Scientist: What are the two sequences?

Colleague: The target is a Por secretion system C-terminal sorting domain-containing protein from Chryseolinea, possibly just one domain of it: MKPVIYPNPADEFIRIDNSNLCINLYTALGHEVPIVVTPRSDGQYMQVRHLPEGMYFIRTNDHENIALQKVIVLHDR

The starting minibinder is: MVAVKLKRKGDELLAFPMIYENGRLIDADAFAVPAKGKSNEELFEELKSKVSEEYPEKEARKILEQVRKLLNQ

Computed backbone of the complex, before any changes:
């Protein structure tokens, strides 16, 4: 079962609703991007404010399942 | 034009298809398959299944041609 991720598009952060996941981020061209993830009581928060606008893929691994989920980074300002 | 990047991450094979028109990236996607203990033929068949679920036959064929080429390198 894949985690819920939001918002999409994202401006400042992406919330991943499962705290027991290994998380990686890739550009639309498949290049891995260094990430900062902050755990909170309601999930993990990945900071994206610093990333160029565009399409990215979030890899999550929860011991049993691997998911690659598309997200759009879009900054309002 | 269709390009594909294949990457190994841990025990997984990741495939990143990219579709270009007039030099612009117009579509991109990502697929992962477990790779531990699998032959290239097994990996191809699993990727074929996933890609065919998400793309119509014409686009899927182009993506999978690139996958096979990359697996045979």
């Amino acid at each position: 079962m894949k985690p819920v991720i939001y918002p999409n598009p994202a401006d400042e952060f992406i919330r991943i609703d499962n705290s027991n996941l290994c998380i990686n981020l890739y550009t639309a061209l498949g290049h891995e991007v260094p990430i900062v993830v902050t755990p909170r009581s309601d999930g993990q928060y990945m900071q994206v404010r610093h990333l160029p606008e565009g399409m990215y893929f979030i890899r999550t691994n929860d011991h049993e399942n691997i998911a690659l989920q598309k997200v759009i980074v879009l900054h309002d300002r | 034009m269709v390009a594909v990047k294949l990457k190994r991450k841990g025990d997984e094979l990741l495939a990143f298809p990219m579709i270009y028109e007039n030099g612009r990236l117009i579509d991109a996607d990502a697929f992962a398959v477990p790779a531990k203990g699998k032959s290239n033929e097994e990996l191809f068949e699993e990727l074929k299944s996933k890609v065919s679920e998400e793309y119509p036959e014409k686009e899927a064929r182009k993506i999978l041609e690139q996958v096979r080429k990359l697996l045979n390198q």

Scientist: And the site?

Colleague: The target offers a strand surface bearing Tyr26, Met55, Phe57, Arg59, Ile66, Leu68 and Lys70, bordered by loop residues such as Leu29 and Gly30. The binder meets it with three strands of its own. All structures and outcomes here are computed predictions, with nothing measured. Each round is compared with the incumbent, the best design so far.

Scientist: What does F16Y do?

Colleague: It ranks lower, so the starting design stays. The binder's Phe16 lies against the target's Tyr26, Gly30 and Phe57, whereas the tyrosine variant cannot be placed reliably. Perhaps this largely nonpolar patch accommodates a hydroxyl poorly.

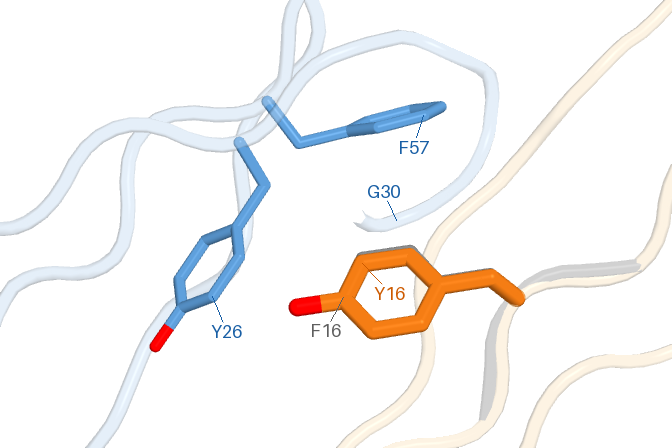
F16Y laid onto the earlier pose near target Tyr26, Gly30 and Phe57, with the old side chain gray, the new one orange and target residues blue. These views use one predicted model apiece and draw its polar contacts as dashes; some don't hold up in repeat predictions, and the text doesn't count them.

Scientist: How about K5V, K9L and P34W together?

Colleague: They are expected to help, and make the new incumbent. The binder's Trp34 reaches target Ile66, where proline had no lasting contact. Leu9 gives up lysine's salt bridge to target Glu32 but stays against Arg59, plausibly relieving a meeting of positive charges. Val5 withdraws from target Gly30 and His31, while binder Lys7 picks up Gly30 and Asp27 pairs with target Lys70. No single edit can claim the gain.

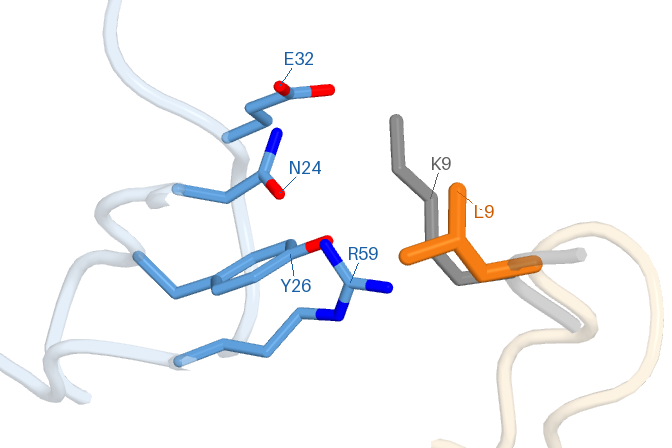
K9L beside target Asn24, Tyr26, Glu32 and Arg59.

Scientist: And L70A?

Colleague: That ranks higher and is carried forward. Position 70 is in the binder's second helix, where neither side chain steadily touches the target, so contacts don't explain the gain.

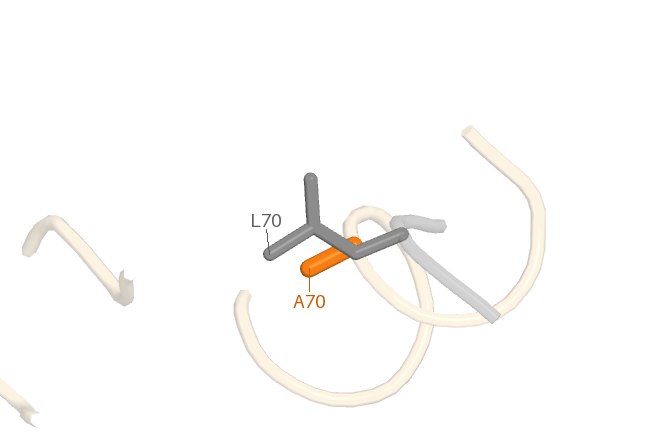
L70A, with no target residue near enough to draw.

Scientist: What comes of V33I?

Colleague: The ranking is essentially unchanged, and the incumbent stands. Both side chains, on the binder's third strand, merely graze target Ile66.

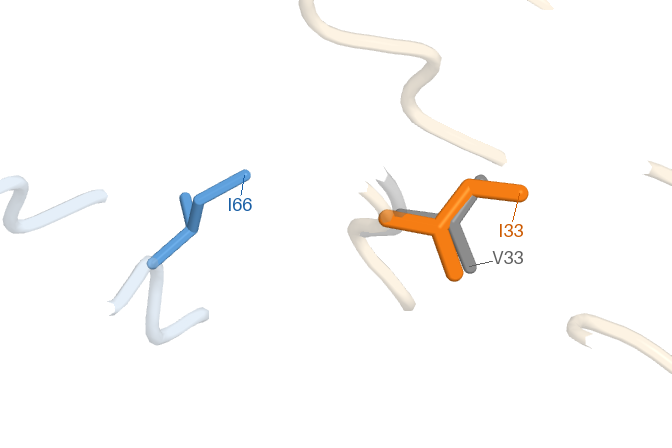
V33I beside target Ile66.

Scientist: What about A30G, on the same strand?

Colleague: It is expected to give a stronger binder, and is kept. Alanine rested on the target's Phe57 and Leu68, which glycine only brushes. However, binder Leu14 and Phe16 now reach Leu68, and Ala32 reaches target Ala67. Removing the methyl may let the surrounding sheet settle closer.

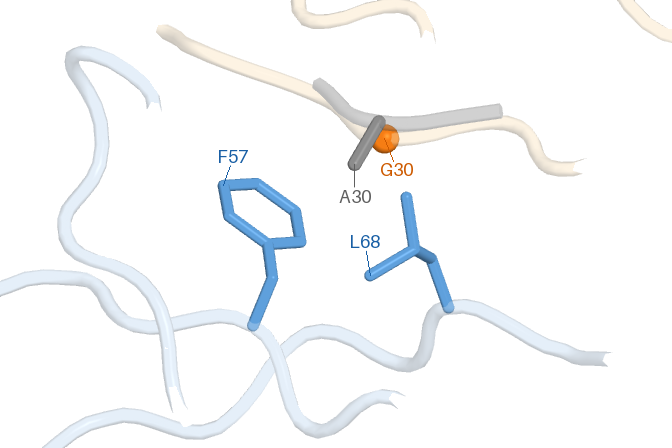
A30G facing target Phe57 and Leu68.

Scientist: Suppose we combine L9V, L14M, D27S and A28T.

Colleague: The design ranks far lower and is dropped. Binder Val9 leaves target Arg59, which Met14 now touches. Ser27 trades the salt bridge to target Lys70 for a backbone hydrogen bond, while Thr28 loses alanine's backbone bond to that lysine and scarcely meets Phe57. New contacts, including a salt bridge from binder Asp29 to target Lys2, evidently don't compensate.

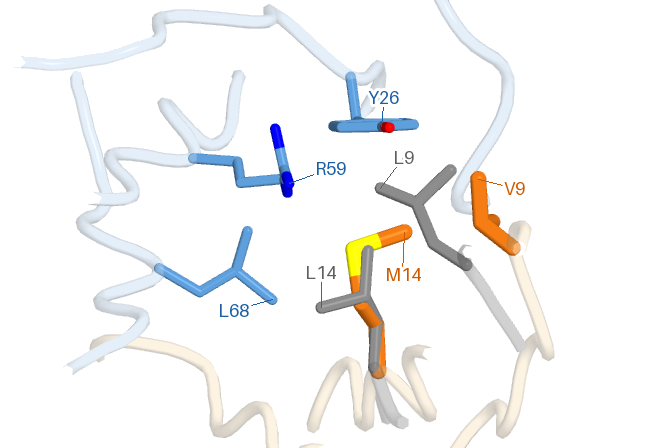
L14M and L9V near target Tyr26, Arg59 and Leu68.

Scientist: How do F31I and A32L fare?

Colleague: They are expected to hurt badly, so neither stays. Binder position 31 skims target Leu68 either way. Leu32 keeps Ile66 and Leu68 but loses Ala67, and hydrogen bonds from binder Glu12 to target Asn61 and from Trp34 to the Glu64 backbone disappear. The larger leucine may prop the surfaces apart, though it isn't tested alone.

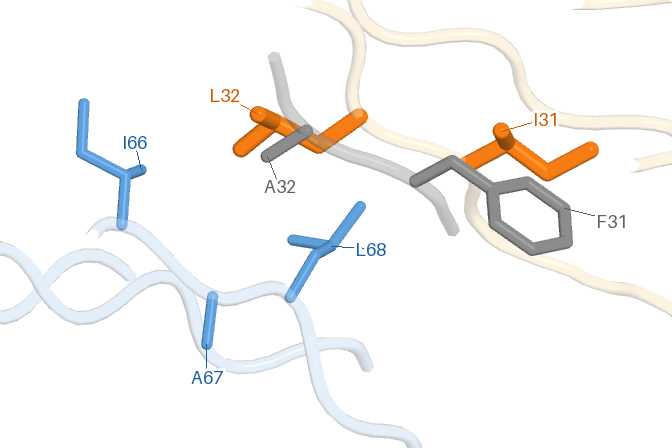
A32L and F31I near target Ile66, Ala67 and Leu68.

Scientist: And F31Y with V33I?

Colleague: This pair ranks higher and joins the incumbent. Binder Tyr31 and Ile33 only graze target Leu68 and Ile66, like their predecessors. V33I alone was neutral, which points to the tyrosine or the combination, but the contacts offer no reason.

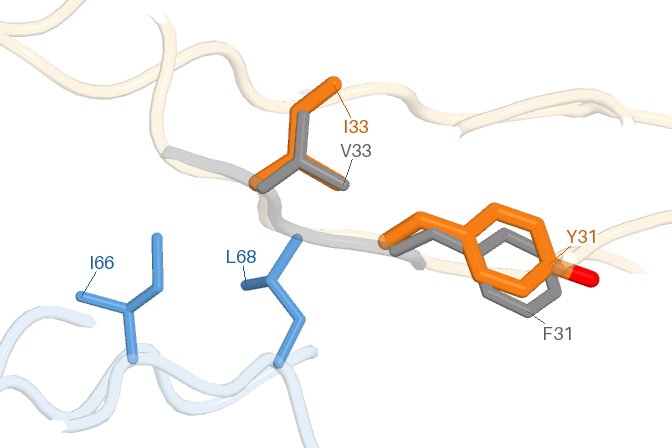
F31Y and V33I near target Ile66 and Leu68.

Scientist: What happens with E12Q?

Colleague: A much weaker binder is expected, and glutamate stays. On the binder's second strand, Glu12 forms a salt bridge with target Arg59, hydrogen-bonds to Asn61 and leans on Ile66. Glutamine retains Ile66 and a hydrogen bond to Arg59, but loses the charge pairing and Asn61. Binder Lys7 also loses its bond to the target's Gly30 backbone, so the cost may extend beyond charge.

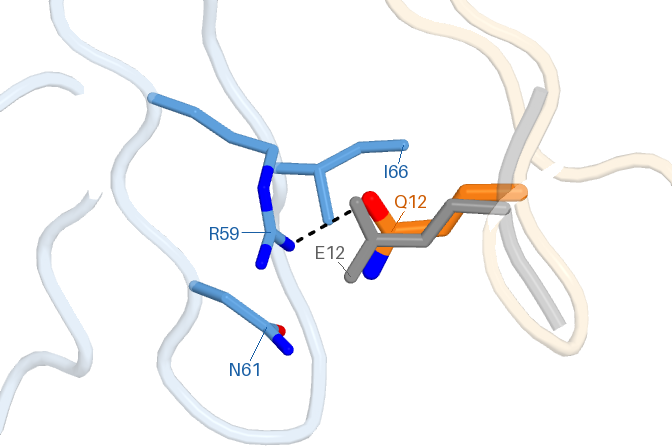
E12Q near target Arg59, Asn61 and Ile66.

Scientist: Take G30A, I33V, W34R and S49E.

Colleague: Together they rank lower and are set aside. Binder Arg34 preserves tryptophan's contacts with target Glu64 and Ile66, while Val33 and the helical Glu49 make no steady ones. Ala30 again rests on target Phe57 and Leu68, and the contacts that arrived with glycine vanish. That fits the methyl acting as a spacer, without isolating it.

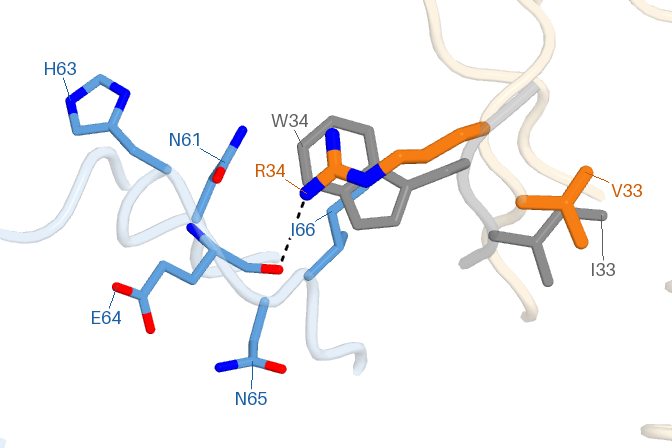
W34R and I33V near target Asn61, Glu64 and Ile66.

Scientist: Does E54D matter?

Colleague: It ranks about level, so the incumbent holds. Neither acid, in the binder's first helix, engages the target, and a new contact between binder Trp34 and target Glu64 brings no clear benefit.

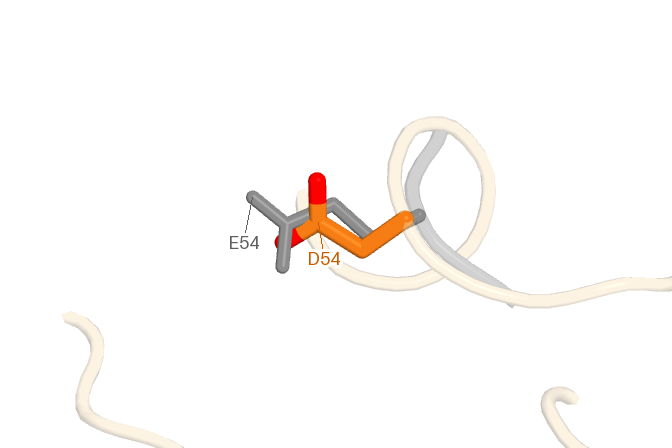
E54D, with no target residue within drawing range.

Scientist: What of P17V, M18Q, A35S and E59L?

Colleague: These are expected to help, and all are carried forward. Binder Gln18 keeps methionine's contact with target Leu29, and its amide adds a hydrogen bond to the backbone of target Ala28. Binder Leu25 gains target Met55, though Ala32 loses Leu68. The other edited positions have no steady target contact. Valine suits a strand better than proline does, so the fold might benefit too, but the credit can't be divided.

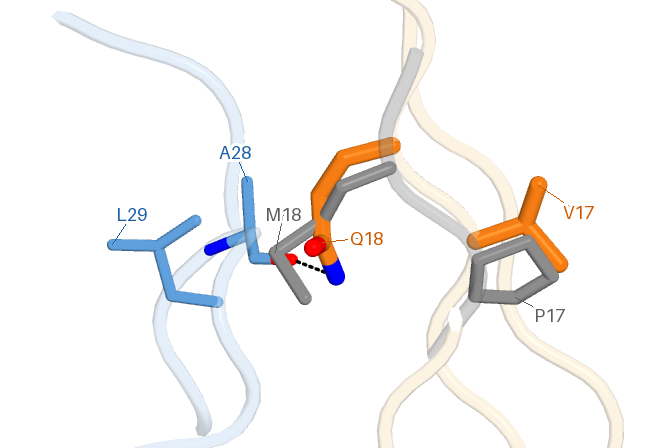
M18Q and P17V near target Ala28 and Leu29.

Scientist: How do L9D, L14E, I26T and Y31F compare?

Colleague: They rank far below the incumbent, which stays. Binder Asp9 and Glu14 both form salt bridges with target Arg59, but position 14 loses Tyr26. Thr26 and Phe31 remain marginal contacts. Crowding acids near binder Glu12, at the expense of nonpolar cover, may cost more than the bridges return.

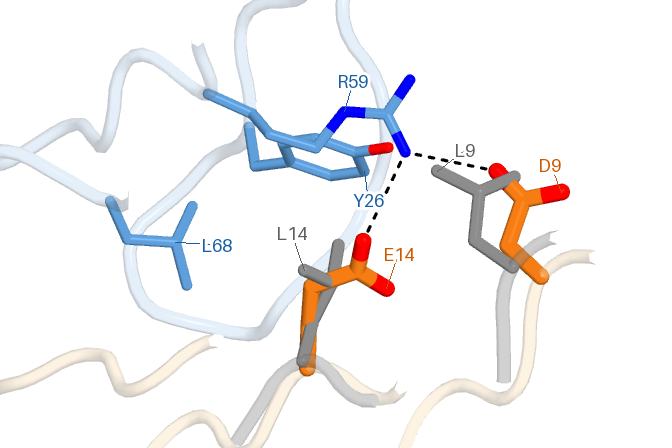
L14E and L9D near target Tyr26, Arg59 and Leu68.

Scientist: And L9Y, E12D and Y31H?

Colleague: That set is expected to hurt, and isn't kept. Binder Tyr9 adds a hydrogen bond to target Asn24, and His31 still only skims Leu68. The shorter Asp12 holds the Arg59 salt bridge but misses Asn61. Binder Gln18 also loses its bond to the target backbone, so several losses could contribute.

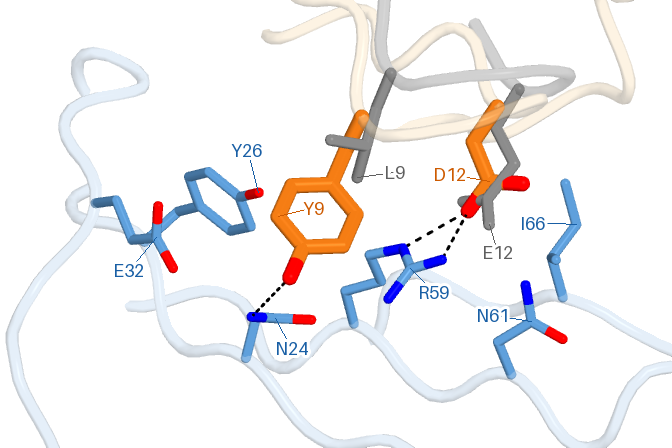
E12D and L9Y near target Asn24, Arg59, Asn61 and Ile66.

Scientist: What do K7R, E12L, Y20M and A28V give?

Colleague: A far weaker binder is expected, leaving the incumbent in place. Binder Leu12 touches target Arg59 and Ile66 but can make neither of glutamate's polar bonds. Arg7 keeps only its hydrogen bond to target Gly30, and Met20 drifts off Leu29. Val28 preserves alanine's contacts, yet nearby binder Leu25 loses target Met55, possibly through crowding.

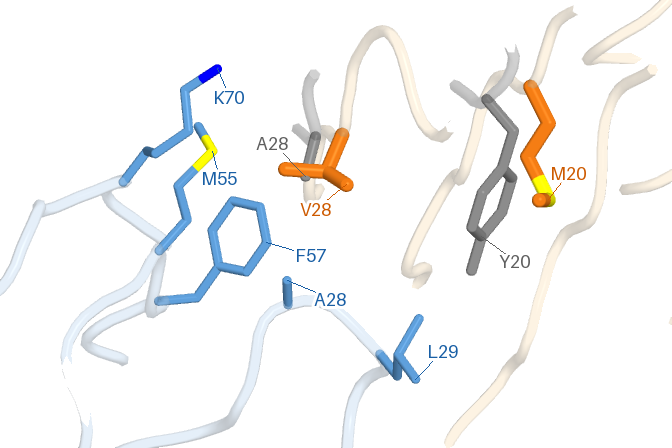
A28V and Y20M near target Ala28, Leu29, Met55, Phe57 and Lys70.

Scientist: What about A28F alone?

Colleague: It ranks much lower, and alanine remains. The binder's Phe28 keeps target Met55, Phe57 and the backbone bond to Lys70, and also touches the target's own Ala28. But binder Leu25 loses Met55, and Asp27 loses its salt bridge to Lys70. The ring seems to displace its neighbors.

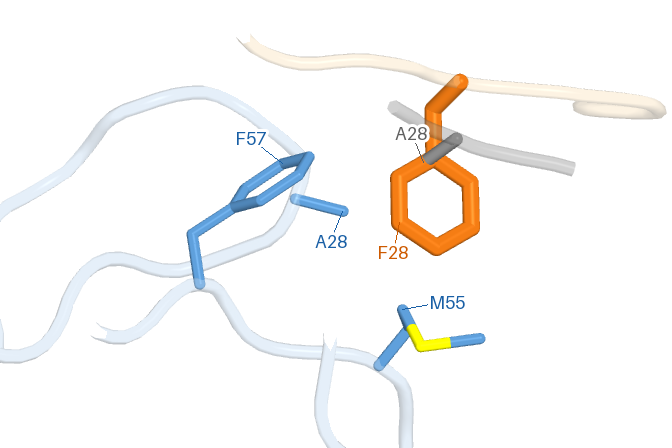
A28F against target Ala28, Met55 and Phe57.

Scientist: How about L14F, F16M and Y31W?

Colleague: The incumbent stays, since these rank lower. Binder Phe14 swaps target Leu68 for Arg59, Met16 loses Tyr26 and Leu68, and Trp31 hardly meets Leu68. All are hydrophobic, which suggests that shape matters here as well as greasiness.

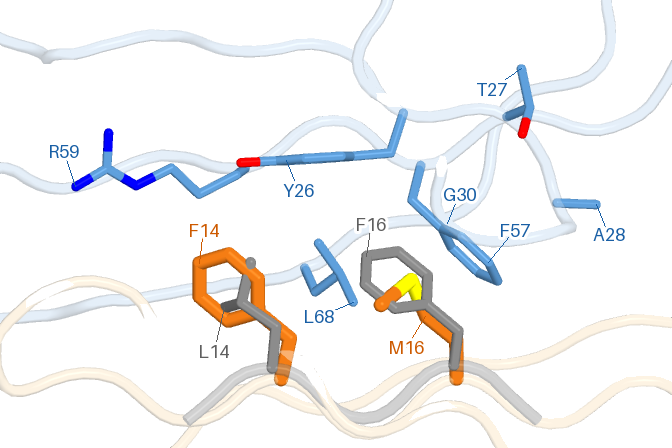
F16M and L14F near target Tyr26, Gly30, Phe57, Arg59 and Leu68.

Scientist: And F16V, A28F and G30L?

Colleague: They are expected to hurt severely and are discarded. No dependable pose emerges, so the new contacts are unknown. All three binder positions faced target Phe57, and the edits plausibly remove a broad ring while adding bulk where there is little room.

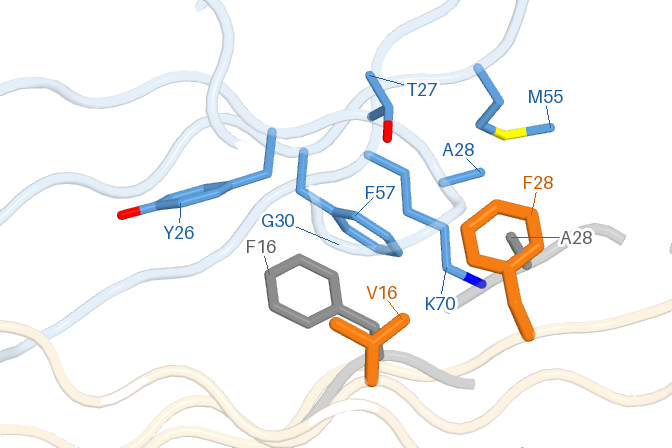
A28F and F16V near target Tyr26, Met55, Phe57 and Lys70.

Scientist: What follows from E12I, Y20F and I33K?

Colleague: The design ranks about the same, so the incumbent is retained. Binder Ile12 keeps only target Ile66, Phe20 still grazes Leu29, and Lys33 has no steady contact. Binder Trp34 gains contact with target Glu64 and Asn65, and Leu14 with Arg59, which may compensate. Evidently the Glu12 salt bridge is dispensable in some combinations.

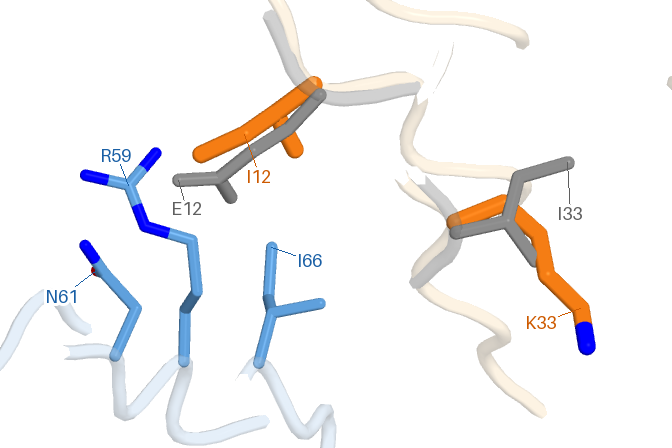
E12I and I33K near target Arg59, Asn61 and Ile66.

Scientist: Which design is best overall?

Colleague: The one carrying K5V, K9L, P17V, M18Q, A30G, F31Y, V33I, P34W, A35S, E59L and L70A. It ranks far above the start, with a confidently predicted interface: MVAVVLKRLGDELLAFVQIYENGRLIDADGYAIWSKGKSNEELFEELKSKVSEEYPEKLARKILEQVRKALNQ

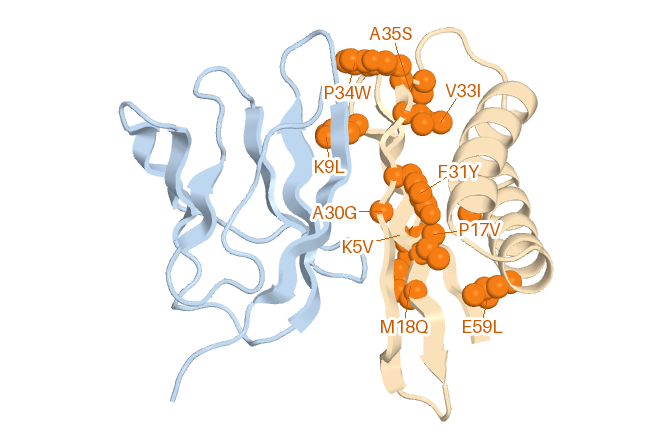
The final complex, with the target pale blue, the binder pale orange and side chains that differ from the start as orange spheres.

Scientist: So what does this target want from a binder?

Colleague: The predictions favor a close-fitting nonpolar center, with binder Phe16 and Leu14 covering the target's Tyr26, Phe57 and Leu68. Beside them they favor small binder residues: alanine at 28, glycine at 30 and, less certainly, alanine at 32.

Around that center, they favor binder Glu12 pairing with target Arg59 and Asn61, although isoleucine is tolerated in one combination. Binder Asp27 pairs with target Lys70, while Lys7 and Gln18 hydrogen-bond to the target's loop backbone. Binder Leu9, Leu25 and Trp34 lie against target Arg59, Met55 and Ile66, respectively. These supporting residues are never tested singly.

The predictions argue against replacing binder Phe16, adding bulk at the small positions, or trading the binder's leucines for extra acids around target Arg59.